Q: How can a binder cover a surface that mixes aromatic and other nonpolar side chains with acidic ones, much of it on loops? This site belongs to a bacterial phosphoribosyltransferase, and the binder is a 64-residue minibinder.

Target: MLFANREEAGKLLGEFLKERLREKVDLVLGVPRGGVVVAKEVSKVLGVPLSLLVVRKLGVPENPELAFGAIDPDGNLYLDQFTVSYFRLTQEDIKRVAQEELKKIEERIRRFLDGKVPDVKDKTLLVVDDGIATGQTIIAGVSYLKRKGAKKVIVAVPVCPKETQEKLRSYADEVYCYHTAEGGPFAVGMFYKDFRQVEDEEVERFIKLFSYGKGFHL

Starting binder: MKFTKEELREIIDELKEFFKSVQILIKELSKSDDEDARKAKVLAEAVAYQILQQLKALEEELKQ

Predicted structure:
Amino acid sequence: MLFANREEAGKLLGEFLKERLREKVDLVLGVPRGGVVVAKEVSKVLGVPLSLLVVRKLGVPENPELAFGAIDPDGNLYLDQFTVSYFRLTQEDIKRVAQEELKKIEERIRRFLDGKVPDVKDKTLLVVDDGIATGQTIIAGVSYLKRKGAKKVIVAVPVCPKETQEKLRSYADEVYCYHTAEGGPFAVGMFYKDFRQVEDEEVERFIKLFSYGKGFHL
Amino acid sequence: MKFTKEELREIIDELKEFFKSVQILIKELSKSDDEDARKAKVLAEAVAYQILQQLKALEEELKQ
């Protein structure tokens, strides 16, 4: 399976969901930055307002590309104990990285959400990203949304490994994967012909265009 | 179970060293914006994912 770009993947995912969702979704939450392009197309197909789920990976200091966990907008940490132990990360290491990433979360909330995260209490939410590899940020996001009182949290992505999809079902109420990858090496970029960097200006534009303002101002 | 616990530890140690080498490669490739570096990074990330899944499975087996 090879998507031309995130726009195509989002359109296909949206049509896939339209046939399979069992109830009305109140809000689509895109994971910045690349996930917002996919989520915007899903929002358009389903006719559901778009907002953001601002979660961030916690990168290993020696190798920032490898995550040892994730952090949510409230500053709660979701640690991968295997990776923490493997790299012998101290509490000081974890605290420093967490503080850096929380500042970035706050900056994104200020820029894209006018300083206010979406009110999710008693809502059915659809969390969308451009793909999921290990699921760390998605688990953090789902856990955060449920703690904020969401009625139901559904996860949907164009591509996800089978093992990760199964793991996520322990956290989310429903998990939809347009293409489930079985076995072998996996990176989200493998499934996109064009996997360009998505810029903040594009995210800001999509939020402005597709938000209906229930509990938000953009 | 094909391996003793001591053999599992040796395999795990070798995979950890390989994983570290792949992570260094990903870090170096991330410094470049050129298309070949970007494609190589995607492949390296895919390899790193596979090694990580193998490490987690072997660590789980070692606990038994």
């Amino acid at each position: 399976m090879l998507f031309a770009n995130r726009e195509e993947a989002g359109k296909l995912l949206g049509e896939f969901l339209k046939e399979r969702l069992r109830e009305k979704v109140d809000l689509v939450l895109g994971v910045p930055r690349g996930g917002v392009v996919v989520a915007k197309e899903v929002s358009k197909v389903l006719g559901v307002p778009l907002s953001l789920l601002v979660v961030r990976k916690l990168g290993v200091p020696e190798n920032p590309e490898l995550a040892f966990g994730a952090i949510d907008p409230d500053g709660n940490l979701y640690l991968d104990q295997f990776t923490v132990s493997y790299f012998r990360l101290t509490q000081e290491d974890i605290k420093r990285v967490a503080q850096e990433e929380l500042k970035k979360i706050e900056e994104r909330i200020r820029r894209f959400l006018d300083g206010k995260v979406p009110d999710v209490k008693d809502k059915t939410l659809l969390v969308v990203d451009d793909g999921i590899a290990t699921g760390q940020t998605i688990i953090a996001g789902v856990s955060y949304l449920k703690r904020k009182g969401a009625k139901k949290v559904i996860v949907a992505v164009p591509v996800c490994p089978k093992e990760t999809q199964e793991k996520l079902r322990s956290y989310a109420d429903e998990v939809y994967c347009y293409h489930t990858a079985e076995g072998g090496p996996f990176a989200v970029g493998m499934f996109y012909k064009d996997f360009r960097q998505v810029e903040d200006e594009e995210v800001e534009r999509f939020i402005k265009l597709f938000s209906y303002g229930k509990g938000f101002h953009l | 179970m094909k391996f003793t616990k001591e053999e599992l530890r040796e395999i795990i140690d070798e995979l950890k060293e390989f994983f570290k080498s792949v992570q260094i490669l990903i870090k170096e490739l991330s410094k470049s914006d050129d298309e070949d570096a970007r494609k190589a990074k995607v492949l390296a990330e895919a390899v790193a994912y596979q090694i990580l899944q193998q490490l987690k499975a072997l660590e789980e087996e070692l606990k038994q």

A: The binder starts with two helices against the site. Each step mutates the reference, meaning the best binder so far. All structures and outcomes here are computed predictions, and real binding may differ.

Q: What does p.Gln50Tyr do?

A: It is predicted to bind better and becomes the reference. On helix 2, both side chains rest against the target's Gly184 and Pro185. A flat ring probably covers this loop better than a flexible amide.

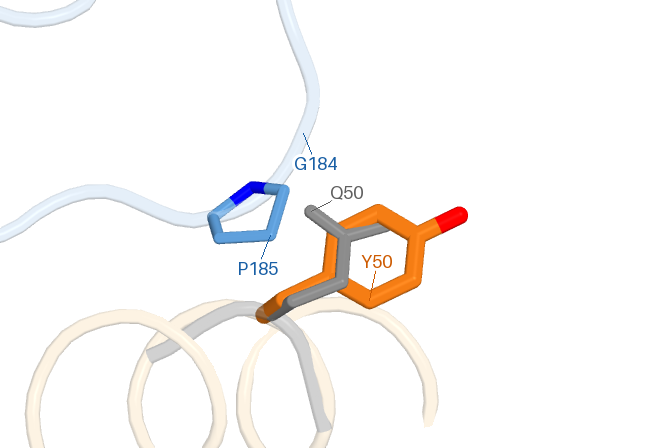
p.Gln50Tyr beside target Gly184 and Pro185, with the old side chain gray, the new one orange and target residues blue. Each close-up shows one of several predicted models, with close polar atoms joined by dashes; the text counts only contacts that most of the models share.

Q: And p.Phe19Leu?

A: It underperforms in silico and is dropped. From helix 1, the phenylalanine reaches target Leu66, Tyr86 and Phe87, whereas leucine only grazes Tyr86. Backbone hydrogen bonds from binder Lys16 and Ala46 also disappear.

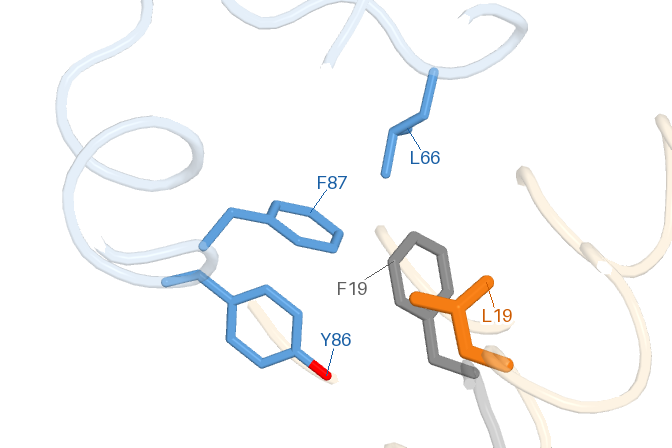
p.Phe19Leu with target Leu66, Tyr86 and Phe87.

Q: What about p.Lys20Arg + p.Glu45Met + p.Ala46Glu + p.Glu59Asp?

A: This variant is far less likely to bind, by the model, so the reference stays. Binder Ala46, on helix 2, normally nestles against target Pro185, Phe186 and Met190. A glutamate could be unwelcome there, but the variant has no reliable placement, and four mutations come together.

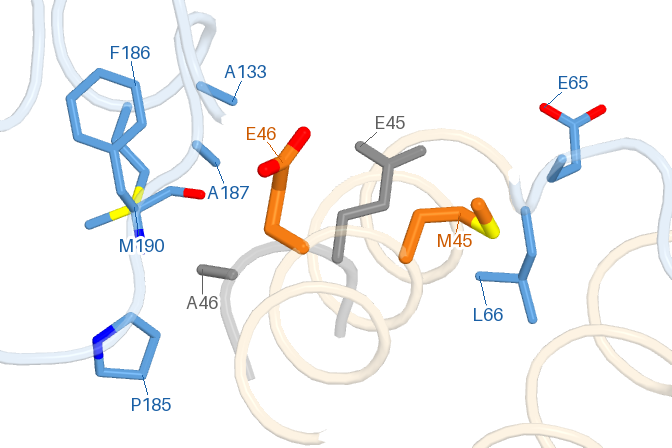
p.Ala46Glu + p.Glu45Met near target Glu65, Pro185, Phe186 and Met190.

Q: And p.Ala46Trp alone?

A: It is predicted to bind far worse and is discarded. No convincing complex emerges. Alanine lies close enough for its backbone to hydrogen-bond with that of target Phe186, which suggests little room for an indole.

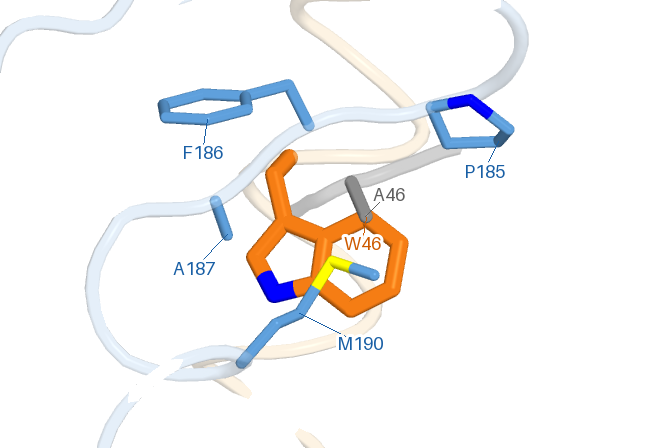
p.Ala46Trp with target Pro185, Phe186, Ala187 and Met190.

Q: How does p.Lys20Phe + p.Ala46Gln + p.Lys56Ala + p.Glu59Trp fare?

A: It is far inferior by the score and is set aside. Its position on the target is uncertain. It enlarges binder Ala46 and removes binder Lys56, which forms a salt bridge with target Asp80, but the effects cannot be separated.

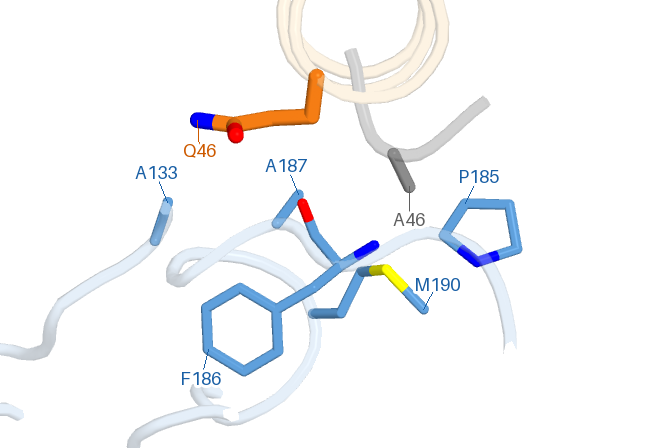
p.Ala46Gln near target Pro185, Phe186 and Met190.

Q: What of p.Ala46Leu?

A: It underperforms badly in silico, leaving the reference unchanged. Leucine is nonpolar like the target residues around the alanine, yet the binder again finds no dependable fit. Size looks like the obstacle.

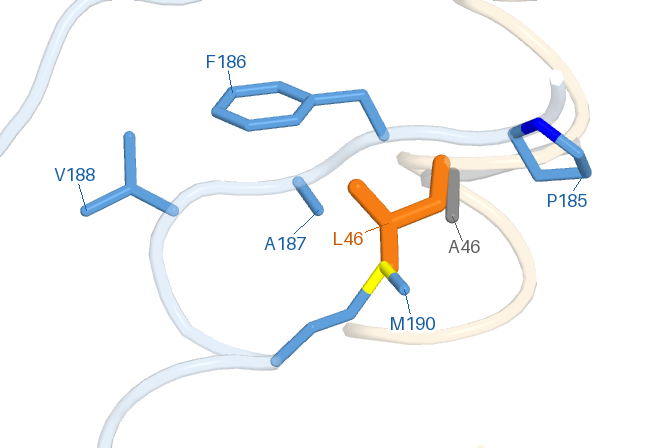
p.Ala46Leu laid onto the earlier design's pose, by target Pro185, Phe186 and Met190.

Q: What happens with p.Glu45Lys?

A: The binder is predicted to bind far more tightly, and this becomes the reference. The helix 2 glutamate sits near target Glu65, acid against acid. Lysine instead lies along Glu65 and forms a salt bridge, plausibly turning repulsion into attraction. Binder Gln23, Lys27 and Lys41 also gain contacts with target Phe87, Asn63 and Glu65, respectively, although binder Lys16 and Ala46 lose their backbone hydrogen bonds.

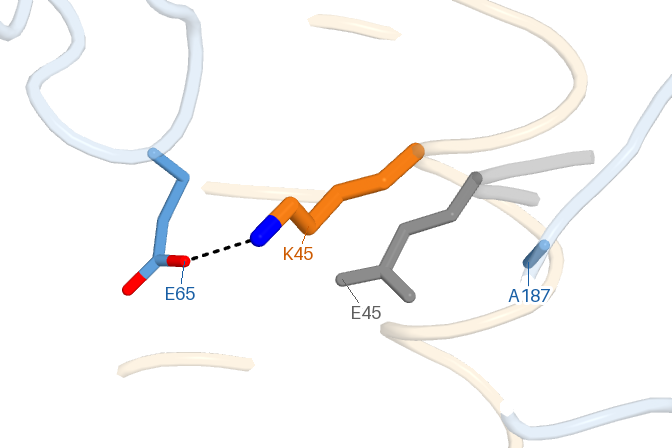
p.Glu45Lys with target Glu65 and Ala187.

Q: And p.Ala46Ile?

A: It is predicted to bind much more weakly and is rejected. In this reference, alanine touches target Pro185, Phe186 and Ala187, while the variant cannot be placed with confidence. Isoleucine's branched side chain probably crowds that loop.

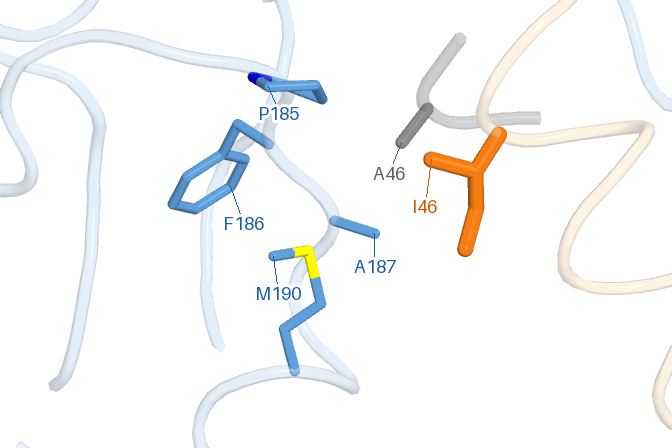
p.Ala46Ile among target Pro185, Phe186, Ala187 and Met190.

Q: What does p.Tyr50Val do?

A: It is far inferior by the score, so tyrosine stays. Valine still meets target Gly184 and Pro185, but presumably offers less surface than the ring. The contacts recently gained by binder Gln23, Lys27 and Lys41 give way to others, suggesting a wider shift.

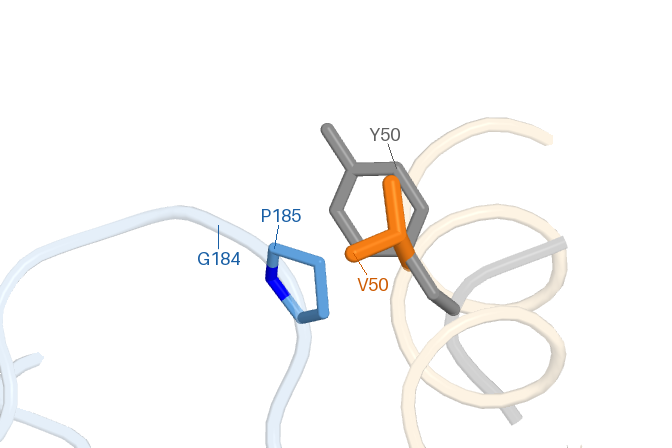
p.Tyr50Val beside target Gly184 and Pro185.

Q: How about p.Phe19Leu + p.Ile24Ala + p.Leu43Glu + p.Ala57Ser?

A: The set is predicted to bind worse and is not kept. Binder Leu19 retains target Tyr86 but loses Leu66 and Phe87. Binder Glu43 hardly reaches target Met190, a nonpolar partner of the original leucine. Binder positions 24 and 57 make no lasting contact, and no single mutation can be blamed.

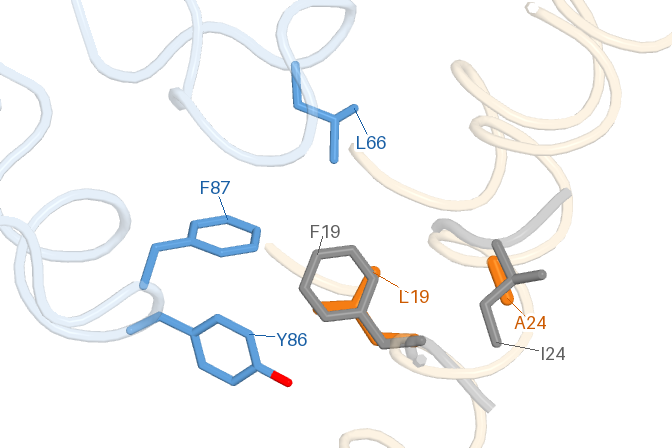
p.Phe19Leu + p.Ile24Ala with target Leu66, Tyr86 and Phe87.

Q: And p.Phe19Met?

A: It is predicted to bind about equally well, and the reference stands. Methionine also keeps only target Tyr86. However, binder Ile26 and Ala48 now reach target Leu66, and binder Leu52 reaches target Tyr86, which may compensate for the missing ring.

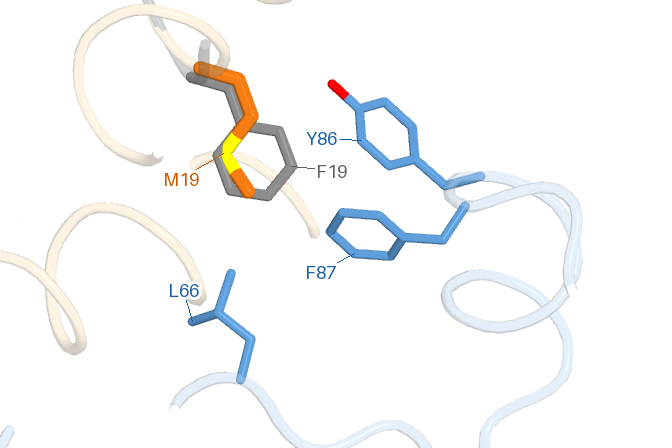
p.Phe19Met with target Leu66, Tyr86 and Phe87.

Q: What comes of p.Gln53Glu?

A: It is level by the score and is not adopted. This helix 2 glutamine only brushes target Glu163, and glutamate puts a like charge nearby. Perhaps water screens the repulsion at this edge of the interface.

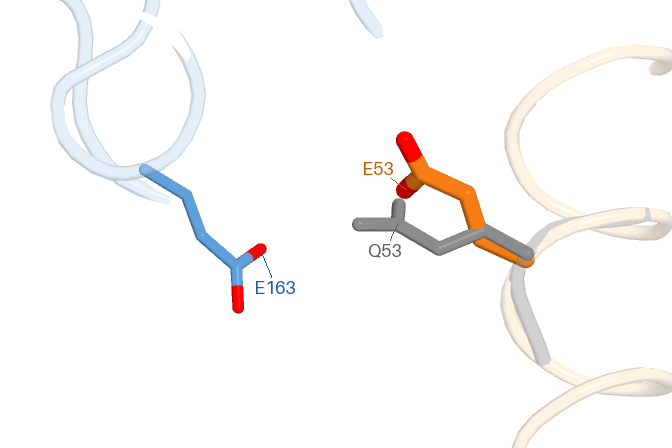
p.Gln53Glu near target Glu163.

Q: What about p.Phe19Leu + p.Lys20Glu + p.Gln23Ile + p.Val42Met?

A: It outperforms the reference in silico and replaces it. On helix 1, binder Ile23 lacks glutamine's backbone hydrogen bond to target Asn63, but offers a wholly nonpolar side chain to target Leu66 and Phe87. On helix 2, binder Met42 keeps valine's contact with target Gly189 and adds Ala187.

Binder Leu19 touches only target Tyr86, and binder position 20 still has no steady partner. Binder Ala48 and Leu52 pick up target Leu66 and Tyr86. Better nonpolar coverage may explain the gain, but the credit belongs to the set.

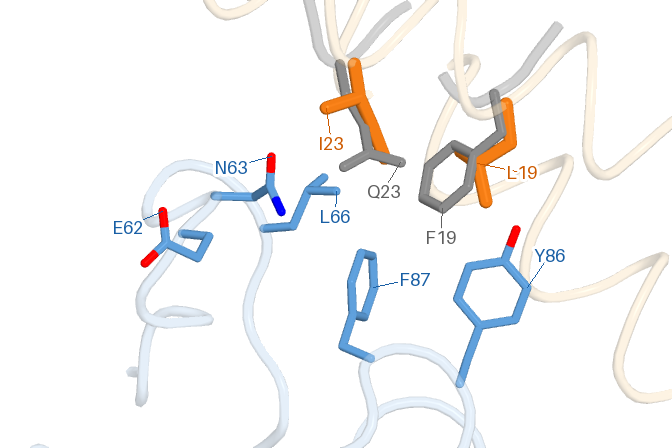
p.Gln23Ile + p.Phe19Leu near target Asn63, Leu66, Tyr86 and Phe87.

Q: And p.Lys56Ala?

A: Predicted binding is about the same, so lysine remains. Either residue touches target Phe82 from helix 2, suggesting that the long charged side chain adds little here.

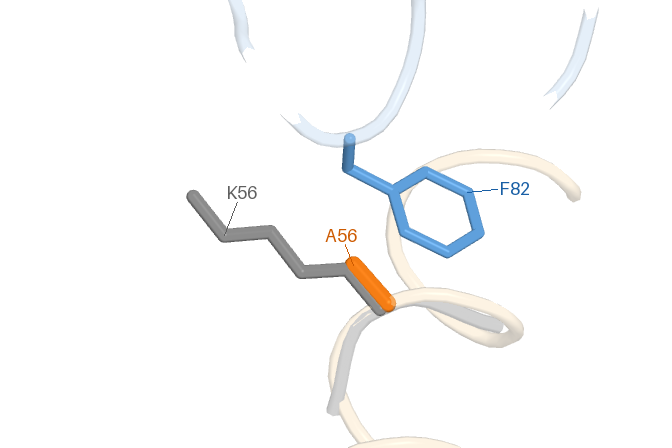
p.Lys56Ala beside target Phe82.

Q: How does p.Leu55Met fare?

A: It performs comparably in silico, and the reference holds. Both residues lie against target Phe82 and Tyr86 from helix 2, as suits nonpolar side chains of similar size.

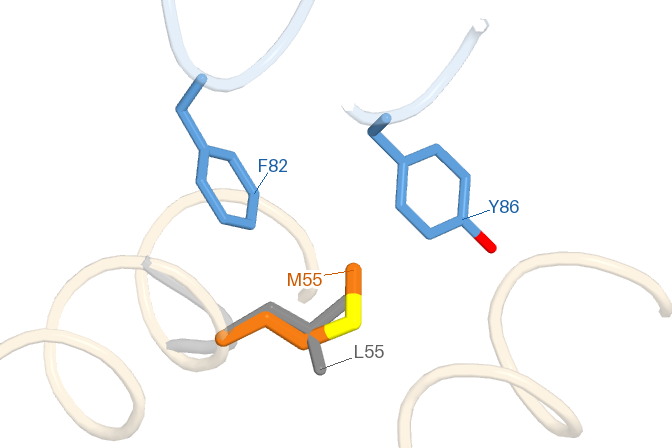
p.Leu55Met with target Phe82 and Tyr86.

Q: And p.Leu55Tyr?

A: It is less likely to bind, by the model, and is dropped. Tyrosine meets the same target rings, but binder Ala48 loses target Leu66. The bulkier side chain may nudge the helix.

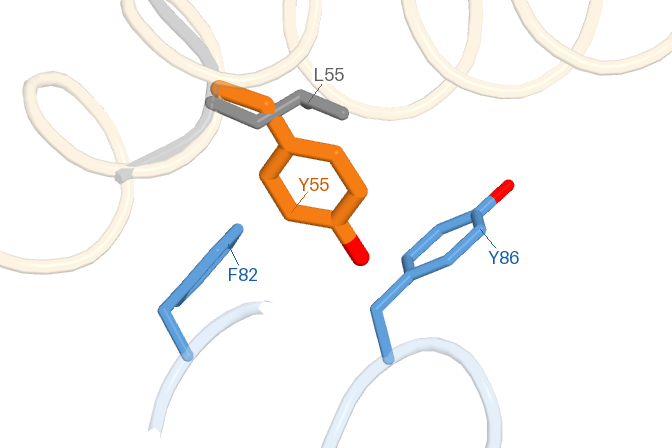
p.Leu55Tyr with target Phe82 and Tyr86.

Q: Which design comes out best overall?

A: The one carrying p.Phe19Leu + p.Lys20Glu + p.Gln23Ile + p.Val42Met + p.Glu45Lys + p.Gln50Tyr. It is predicted to bind far better than the start, with a confidently modelled interface.

Final binder: MKFTKEELREIIDELKEFLESVIILIKELSKSDDEDARKAKMLAKAVAYYILQQLKALEEELKQ

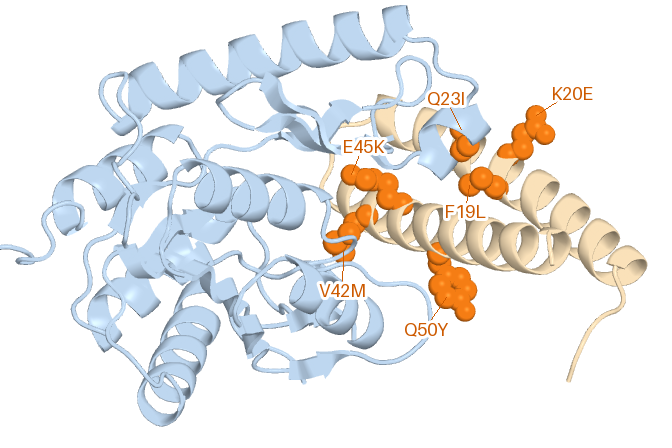
The whole final complex, with the target pale blue, the binder pale orange and side chains that differ from the start as orange spheres.

Q: What does this target want from a binder?

A: The predictions favor a positive charge at binder position 45, joining binder Lys41 at target Glu65. They also favor alanine at binder 46 and tyrosine at binder 50, against the target loop around Pro185.

Leucine or methionine at binder 55 suits target Phe82 and Tyr86. Nonpolar binder Ile23 and Met42 are supported only as part of a set. Binder position 19 accepts phenylalanine or methionine, while leucine succeeds only within that same set. Binder positions 53 and 56 tolerate the mutations tried.

On the binder, the predictions argue against an acid at 45, valine at 50, tyrosine at 55 and, most consistently, anything larger than alanine at 46.